The target is the maleylpyruvate isomerase N-terminal domain-containing protein from Phototrophicus methaneseepsis.

Target sequence: MSHNDAVPTIEQIREEMDASLARLLTLLDSYSEAQMLTPTDAGGWNIRDHVAHLAAWTNGVDALLNRQDRWERMGISPEAVATWDFDVMNAEMVVQHRHLAPSEAREWLIDTHKLVIADLEGMADDDMGLPDGRFVAPFTAQEGRPIYISVLEATGWHYDEHTPWIIAIAQQQA

Starting minibinder sequence: SRLALLYHPLRSRYRSFKKDEELDRLVARVERVYRETDSEEELERALAPVYERMEAARAEGKERKI

Folding the sequences together gives this model.
Amino acid sequence: MSHNDAVPTIEQIREEMDASLARLLTLLDSYSEAQMLTPTDAGGWNIRDHVAHLAAWTNGVDALLNRQDRWERMGISPEAVATWDFDVMNAEMVVQHRHLAPSEAREWLIDTHKLVIADLEGMADDDMGLPDGRFVAPFTAQEGRPIYISVLEATGWHYDEHTPWIIAIAQQQA
Amino acid sequence: SRLALLYHPLRSRYRSFKKDEELDRLVARVERVYRETDSEEELERALAPVYERMEAARAEGKERKI
């Protein structure tokens, strides 16, 4: 097996998360409130919906790292979780945040991001390789991807994934 | 490792795709590169066509949203 599978340090993870957030926030600062609310993608999401969606998933990672139920924190019903269909789960989530102003969604993303950073700072580098199932009740699982992957896929990698989609929405109302 | 931080975002996103033979072949190729290379540049070159295919496949309705 390649040594390329070595677990990154907390500092590397934090740097990845912070760099991705900075890129997204710089982009959002270039858009008017109208650009963030009026144009939608094919799925009916405006930019504010994407930002709140990212905040909700980041909020869920804070729950996960604190051994709390992430789906409950994210407001996803047990019925939707049971489907394990992310289109269903995300649709249930997005309607809950459509009352937010763009600035409120932005601030929520920043706040949840800071919570996750604080969680990581309370851990050790060696904890980043723990199976992610060790953070899900009943906390006895011996299997799962390294927890750092679960953290980054909902945070920094997730922000980057949505960035080109956000750009495309904004271009409809340039 | 920095190579892991370049590779695993692709693996995470790939899990959300419906069956696509071209994407599957490209992912298999980049996995082989990842296991054998010490070069970020080589890995980035292998990743680029995968991300390009992912965007096209998403436009075809083959990616579930996360």

All structures and binding outcomes described here are computed predictions, not measurements.

The first step, L5I in the binder's first helix, greatly reduces predicted binding. The leucine rests against target P8, whereas the isoleucine variant cannot be placed reliably on the target. The two side chains are equally large and both hydrophobic, so shape probably matters: isoleucine branches next to the backbone. The starting design remains the parent.

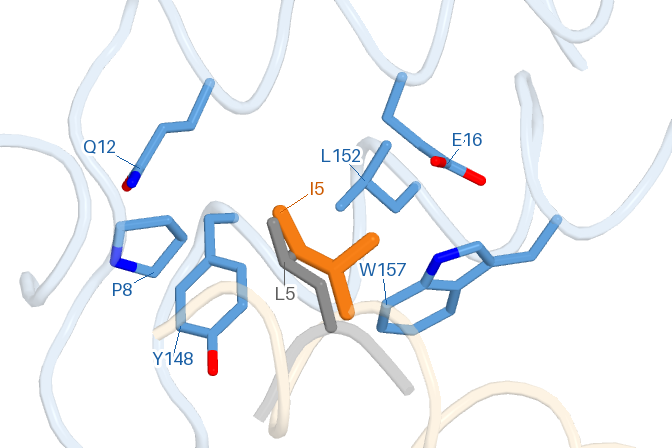
L5I is shown with the old side chain in gray, the new one in orange, and target P8, Q12, E16, Y148, L152 and W157 in blue. Throughout, dashed lines are the polar contacts of just the one model drawn; some don't hold up in repeat predictions, and the text doesn't count them.

With R35M, in the binder's second helix, predicted binding is essentially unchanged. A backbone hydrogen bond to target S2 gives way to packing against the same residue, and binder S12 settles against target E153. The arginine's charge appears dispensable, but the edit is not kept.

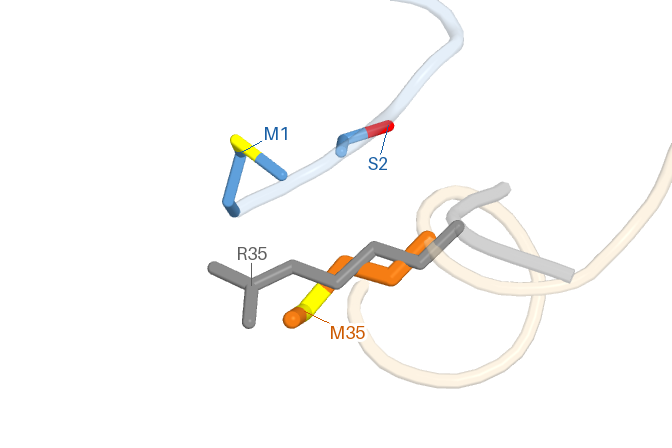
R35M is shown beside target M1 and S2.

L5N is predicted to bind much worse than the parent. A small polar amide replaces the leucine that meets target P8, and no dependable complex emerges. Asparagine is likely a poor partner for the nonpolar proline ring, and it also favors helices less.

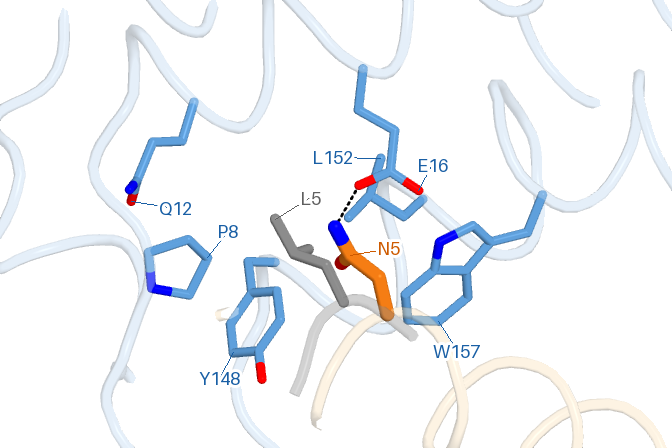
L5N is shown among target P8, Q12, E16, Y148, L152 and W157.

E63D, in the binder's C-terminal loop, leaves predicted binding about the same and is not adopted. The glutamate lies against target W165, close to the like charge of target E161. The shorter aspartate avoids that close approach but only grazes W165, so a benefit and a cost may cancel. Binder S12 again gains packing with target E153.

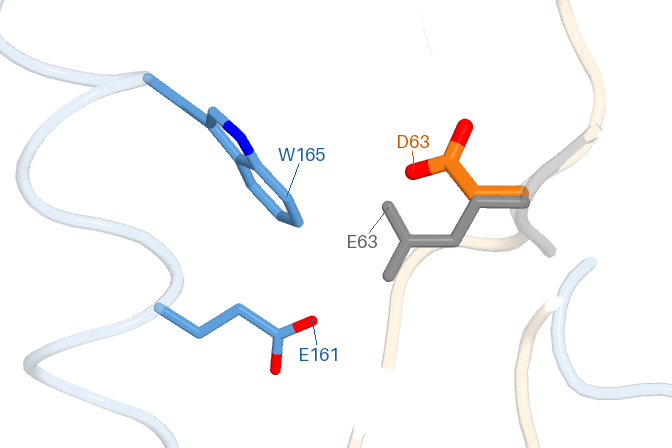
E63D is shown with target E161 and W165.

The next step, R35H, makes no appreciable difference to predicted binding. The backbone hydrogen bond to target S2 is lost, leaving faint contact with target S2, N4 and D5. Binder L5 and S12 gain contacts with target E16 and E153, respectively, without a net benefit, and the parent stays.

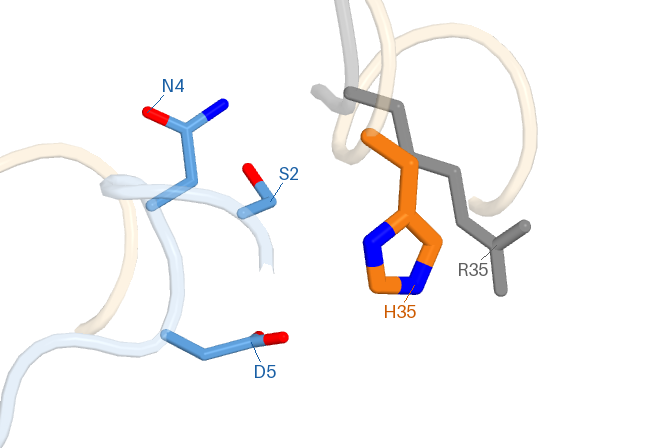
R35H is shown near target S2, N4 and D5.

Predicted binding is sharply reduced by L5K, and the edit is dropped. With lysine replacing the leucine against target P8, the binder has no well-defined position. A flexible, charged side chain presumably cannot reproduce leucine's compact nonpolar fit.

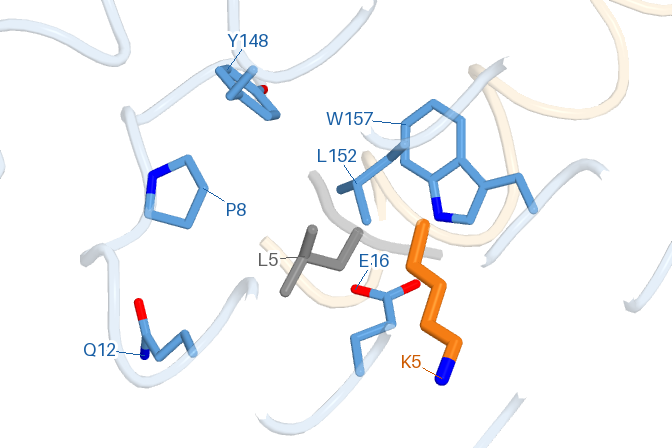
L5K is shown with target P8, Q12, E16, Y148, L152 and W157.

L10V, in the first helix, improves predicted binding and gives the new parent. Neither side chain has a lasting contact with the target, so the effect seems indirect. Binder K65 now meets target W165, and binder E63 no longer sits close to target E161, which suggests a better-seated C-terminal loop. Binder S12 also gains packing with target E153, though that has appeared before without an improvement.

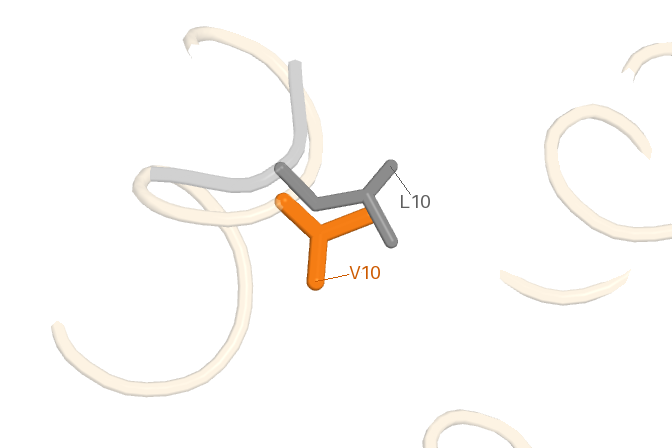
L10V is shown with no target residue close enough to be drawn.

R15Y, further along the first helix, is predicted to bind far worse than this parent. The arginine forms a salt bridge with target E153 despite lying near the positive target R145. Tyrosine cannot form that bridge, and the variant has no reliable placement. Pairing with E153 probably outweighs any repulsion from R145.

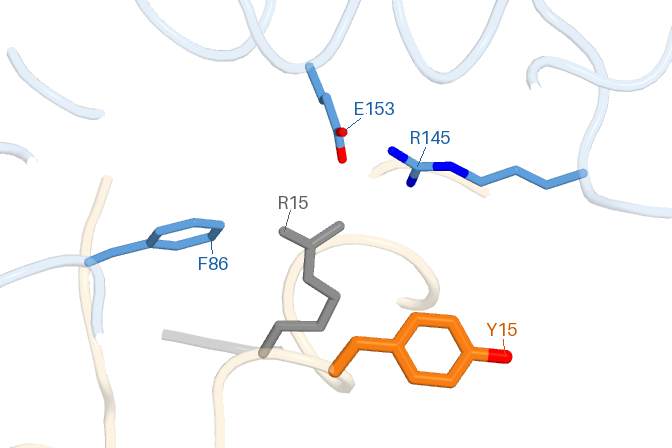
R15Y is shown with target F86, R145 and E153.

With L5W, predicted binding is greatly reduced. Exchanging the leucine at target P8 for a bulky indole leaves the complex uncertain. Isoleucine, asparagine, lysine and tryptophan all fare badly here, which points to a need for leucine's particular shape beyond hydrophobicity alone. L5 stays.

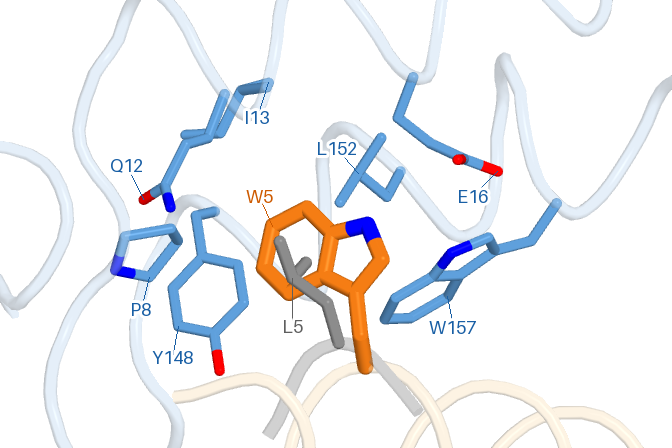
L5W is shown among target P8, Q12, I13, E16, Y148, L152 and W157.

S12L, in the first helix, reduces predicted binding and is not kept. The serine touches target E153 and W157 and hydrogen bonds to E153. Leucine keeps the packing and reaches target I149, but gives up the hydrogen bond. Binder R13 loses its packing with target E161, while binder E63 leaves target W165 and approaches E161 again. The added nonpolar surface apparently does not repay these changes.

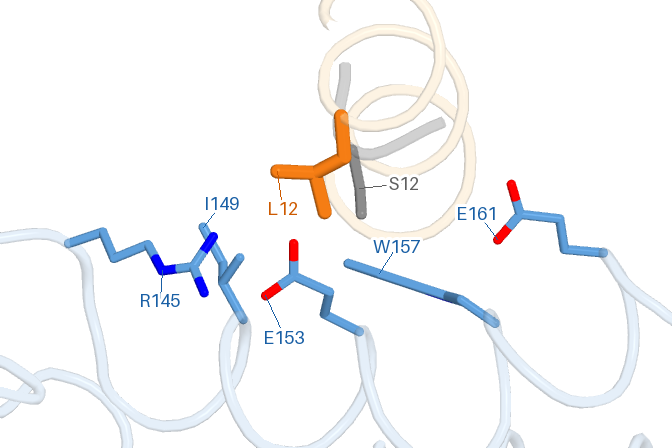
S12L is shown with target R145, I149, E153, W157 and E161.

The A4R variant is predicted to bind much worse. This first-helix alanine only brushes target N4, A6 and Y148, yet with arginine no trustworthy arrangement is found. Light contact need not mean spare room, and a long, charged side chain may crowd the target's N-terminal segment. The parent keeps its alanine.

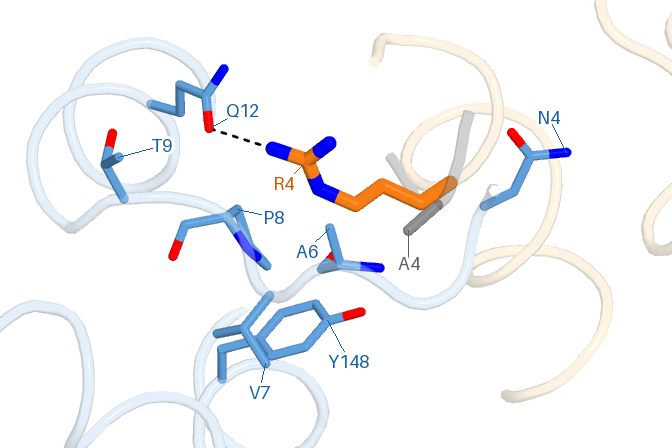
A4R is shown among target N4, A6, V7, P8, T9, Q12 and Y148.

Y34R, in the second helix, strongly reduces predicted binding. The tyrosine lies against target N4, with hydrogen bonds involving the backbone of each residue. The arginine variant cannot be positioned with confidence and is set aside. Arginine can donate hydrogen bonds, but it probably cannot replace the ring's rigid packing surface.

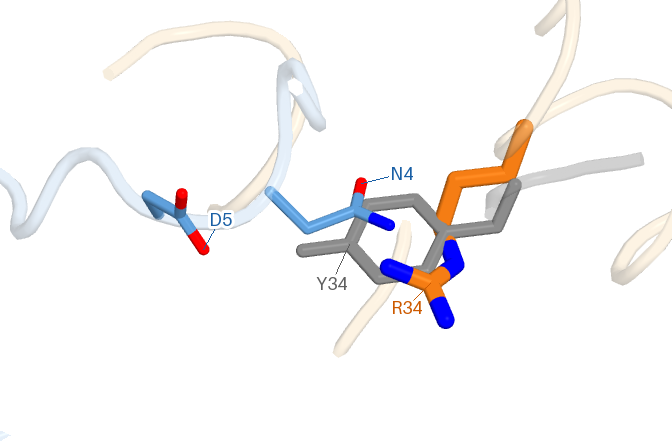
Y34R is shown beside target N4 and D5.

Predicted binding is also greatly reduced by L3V, early in the first helix. Valine still contacts target N4 as leucine does, so the local contacts do not explain the result. Elsewhere, binder K65 loses target W165 and binder E63 returns close to target E161, reversing changes seen with L10V. A salt bridge from binder R13 to E161 and a contact between binder D38 and target H3 evidently do not compensate. L3 is retained.

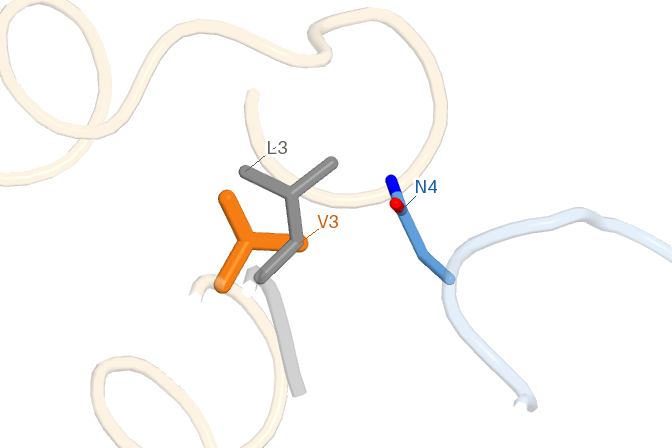
L3V is shown next to target N4.

Y34G is predicted to bind far worse than the parent. Glycine removes the side chain that lies against target N4, and no reliable binding mode remains. It may also loosen the helix, but together with Y34R the result suggests that the tyrosine side chain itself matters.

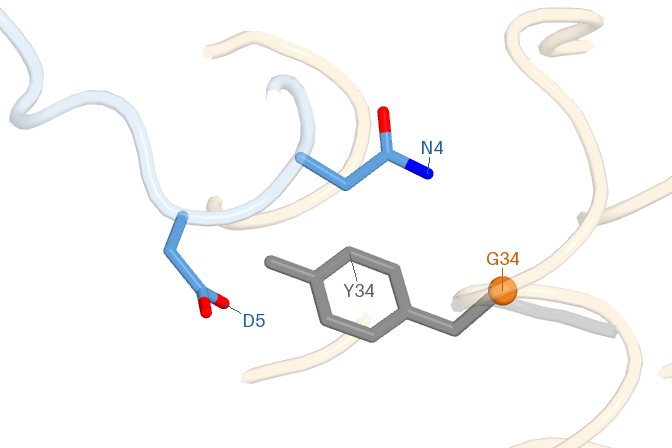
Y34G is shown laid onto the parent's pose, with target N4 and D5.

With P9W, in the first helix, predicted binding is severely reduced. The proline sits against target W157, a common pairing of a compact ring with an aromatic one. The tryptophan variant has no convincing placement, perhaps because a second indole does not fit or because the local backbone changes. The edit is discarded.

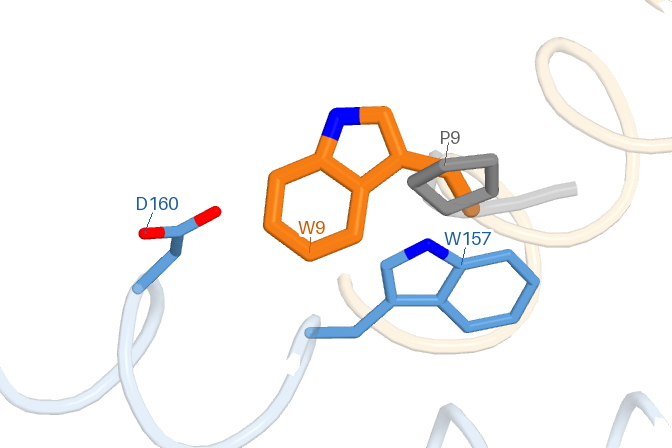
P9W is shown with target W157 and D160.

E63Q greatly improves predicted binding and joins L10V in the parent. Glutamine keeps the loop's contact with target W165 and adds a hydrogen bond to target E161. Binder S16 also hydrogen bonds to E161, and binder R15 gains packing with target E153. Compared with E63D, the likely advantage is that glutamine preserves the reach to W165 while turning a negative group into a neutral donor suited to the neighboring acid.

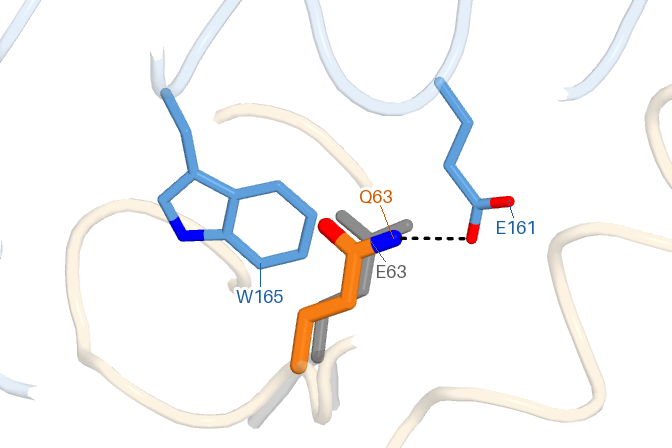
E63Q is shown with target E161 and W165.

R64Y, at the adjacent loop position, is predicted to bind worse and is not carried forward. The arginine only skims target D87 and W165. Tyrosine makes fuller contact with D87, binder K65 gains a backbone hydrogen bond to it, and binder R13 forms a salt bridge with target E161. However, binder S12 and R15 lose their packing with target E153, and binder S16 loses its hydrogen bond to E161. The loop's gains seem to come at the first helix's expense.

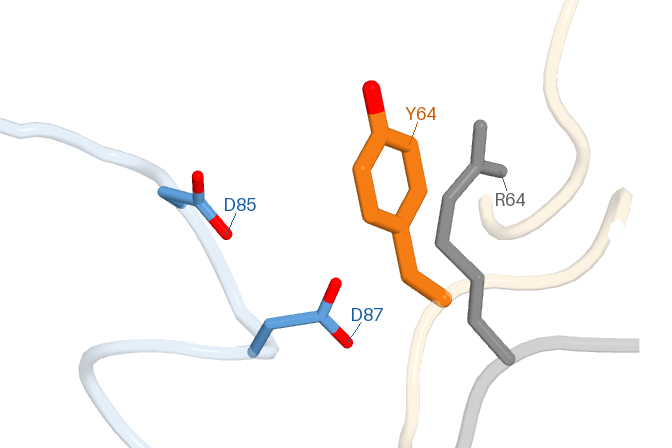
R64Y is shown near target D85 and D87.

R35Q leaves predicted binding about where it is, so the parent stands. The arginine's contact with target S2 is replaced by a glancing one with target N4. As with methionine and histidine, the side chain at this position seems to matter little.

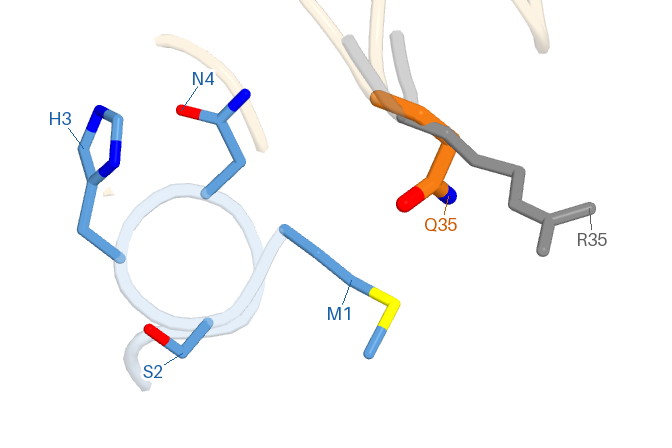
R35Q is shown with target M1, S2, H3 and N4.

The best design overall is L10V/E63Q, which has a confidently modelled interface and is predicted to bind far better than the start.

Final sequence: SRLALLYHPVRSRYRSFKKDEELDRLVARVERVYRETDSEEELERALAPVYERMEAARAEGKQRKI

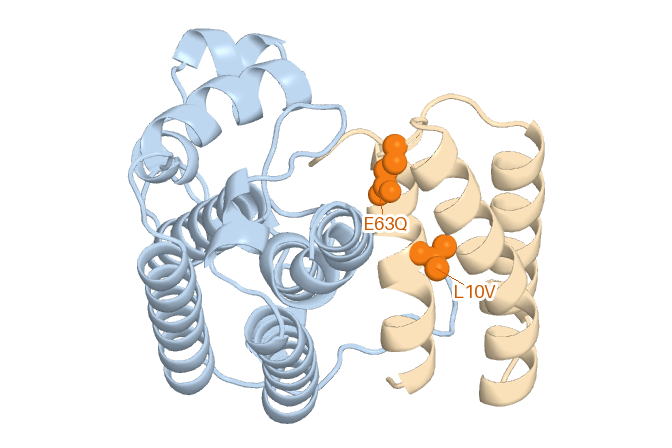
The whole final complex is shown with the target in pale blue, the binder in pale orange and the L10V/E63Q side chains as orange spheres.

The predictions favor a first helix that fits the target closely, with leucine at binder position 3 against target N4, a small residue at 4, leucine at 5 against target P8, and proline at 9 against target W157. Target E153 is best served by a small hydrogen-bonding side chain at binder position 12 and arginine at 15. In the second helix, tyrosine is favored at 34, where it holds target N4 and D5. Valine is preferred to leucine at binder position 10, although it lies off the interface.

Around target E161, the predictions favor neutral donors such as binder S16 and Q63, with position 63 long enough to lie against target W165. Other modelled contacts are untested by edits: binder H8 meets target I149 and W157, binder K65 forms a salt bridge with target D41 and lies against W45, H50, H162 and W165, and the backbone of binder I66 hydrogen bonds to target H53, H158 and H162.

On the binder, the predictions argue against beta-branching at 3 or 5, polar or oversized replacements at 5, added bulk at 4, 9 or 12, loss of R15 or Y34, an acid at 63 and tyrosine at 64. Position 35 accepts methionine, histidine or glutamine with no clear predicted gain or loss.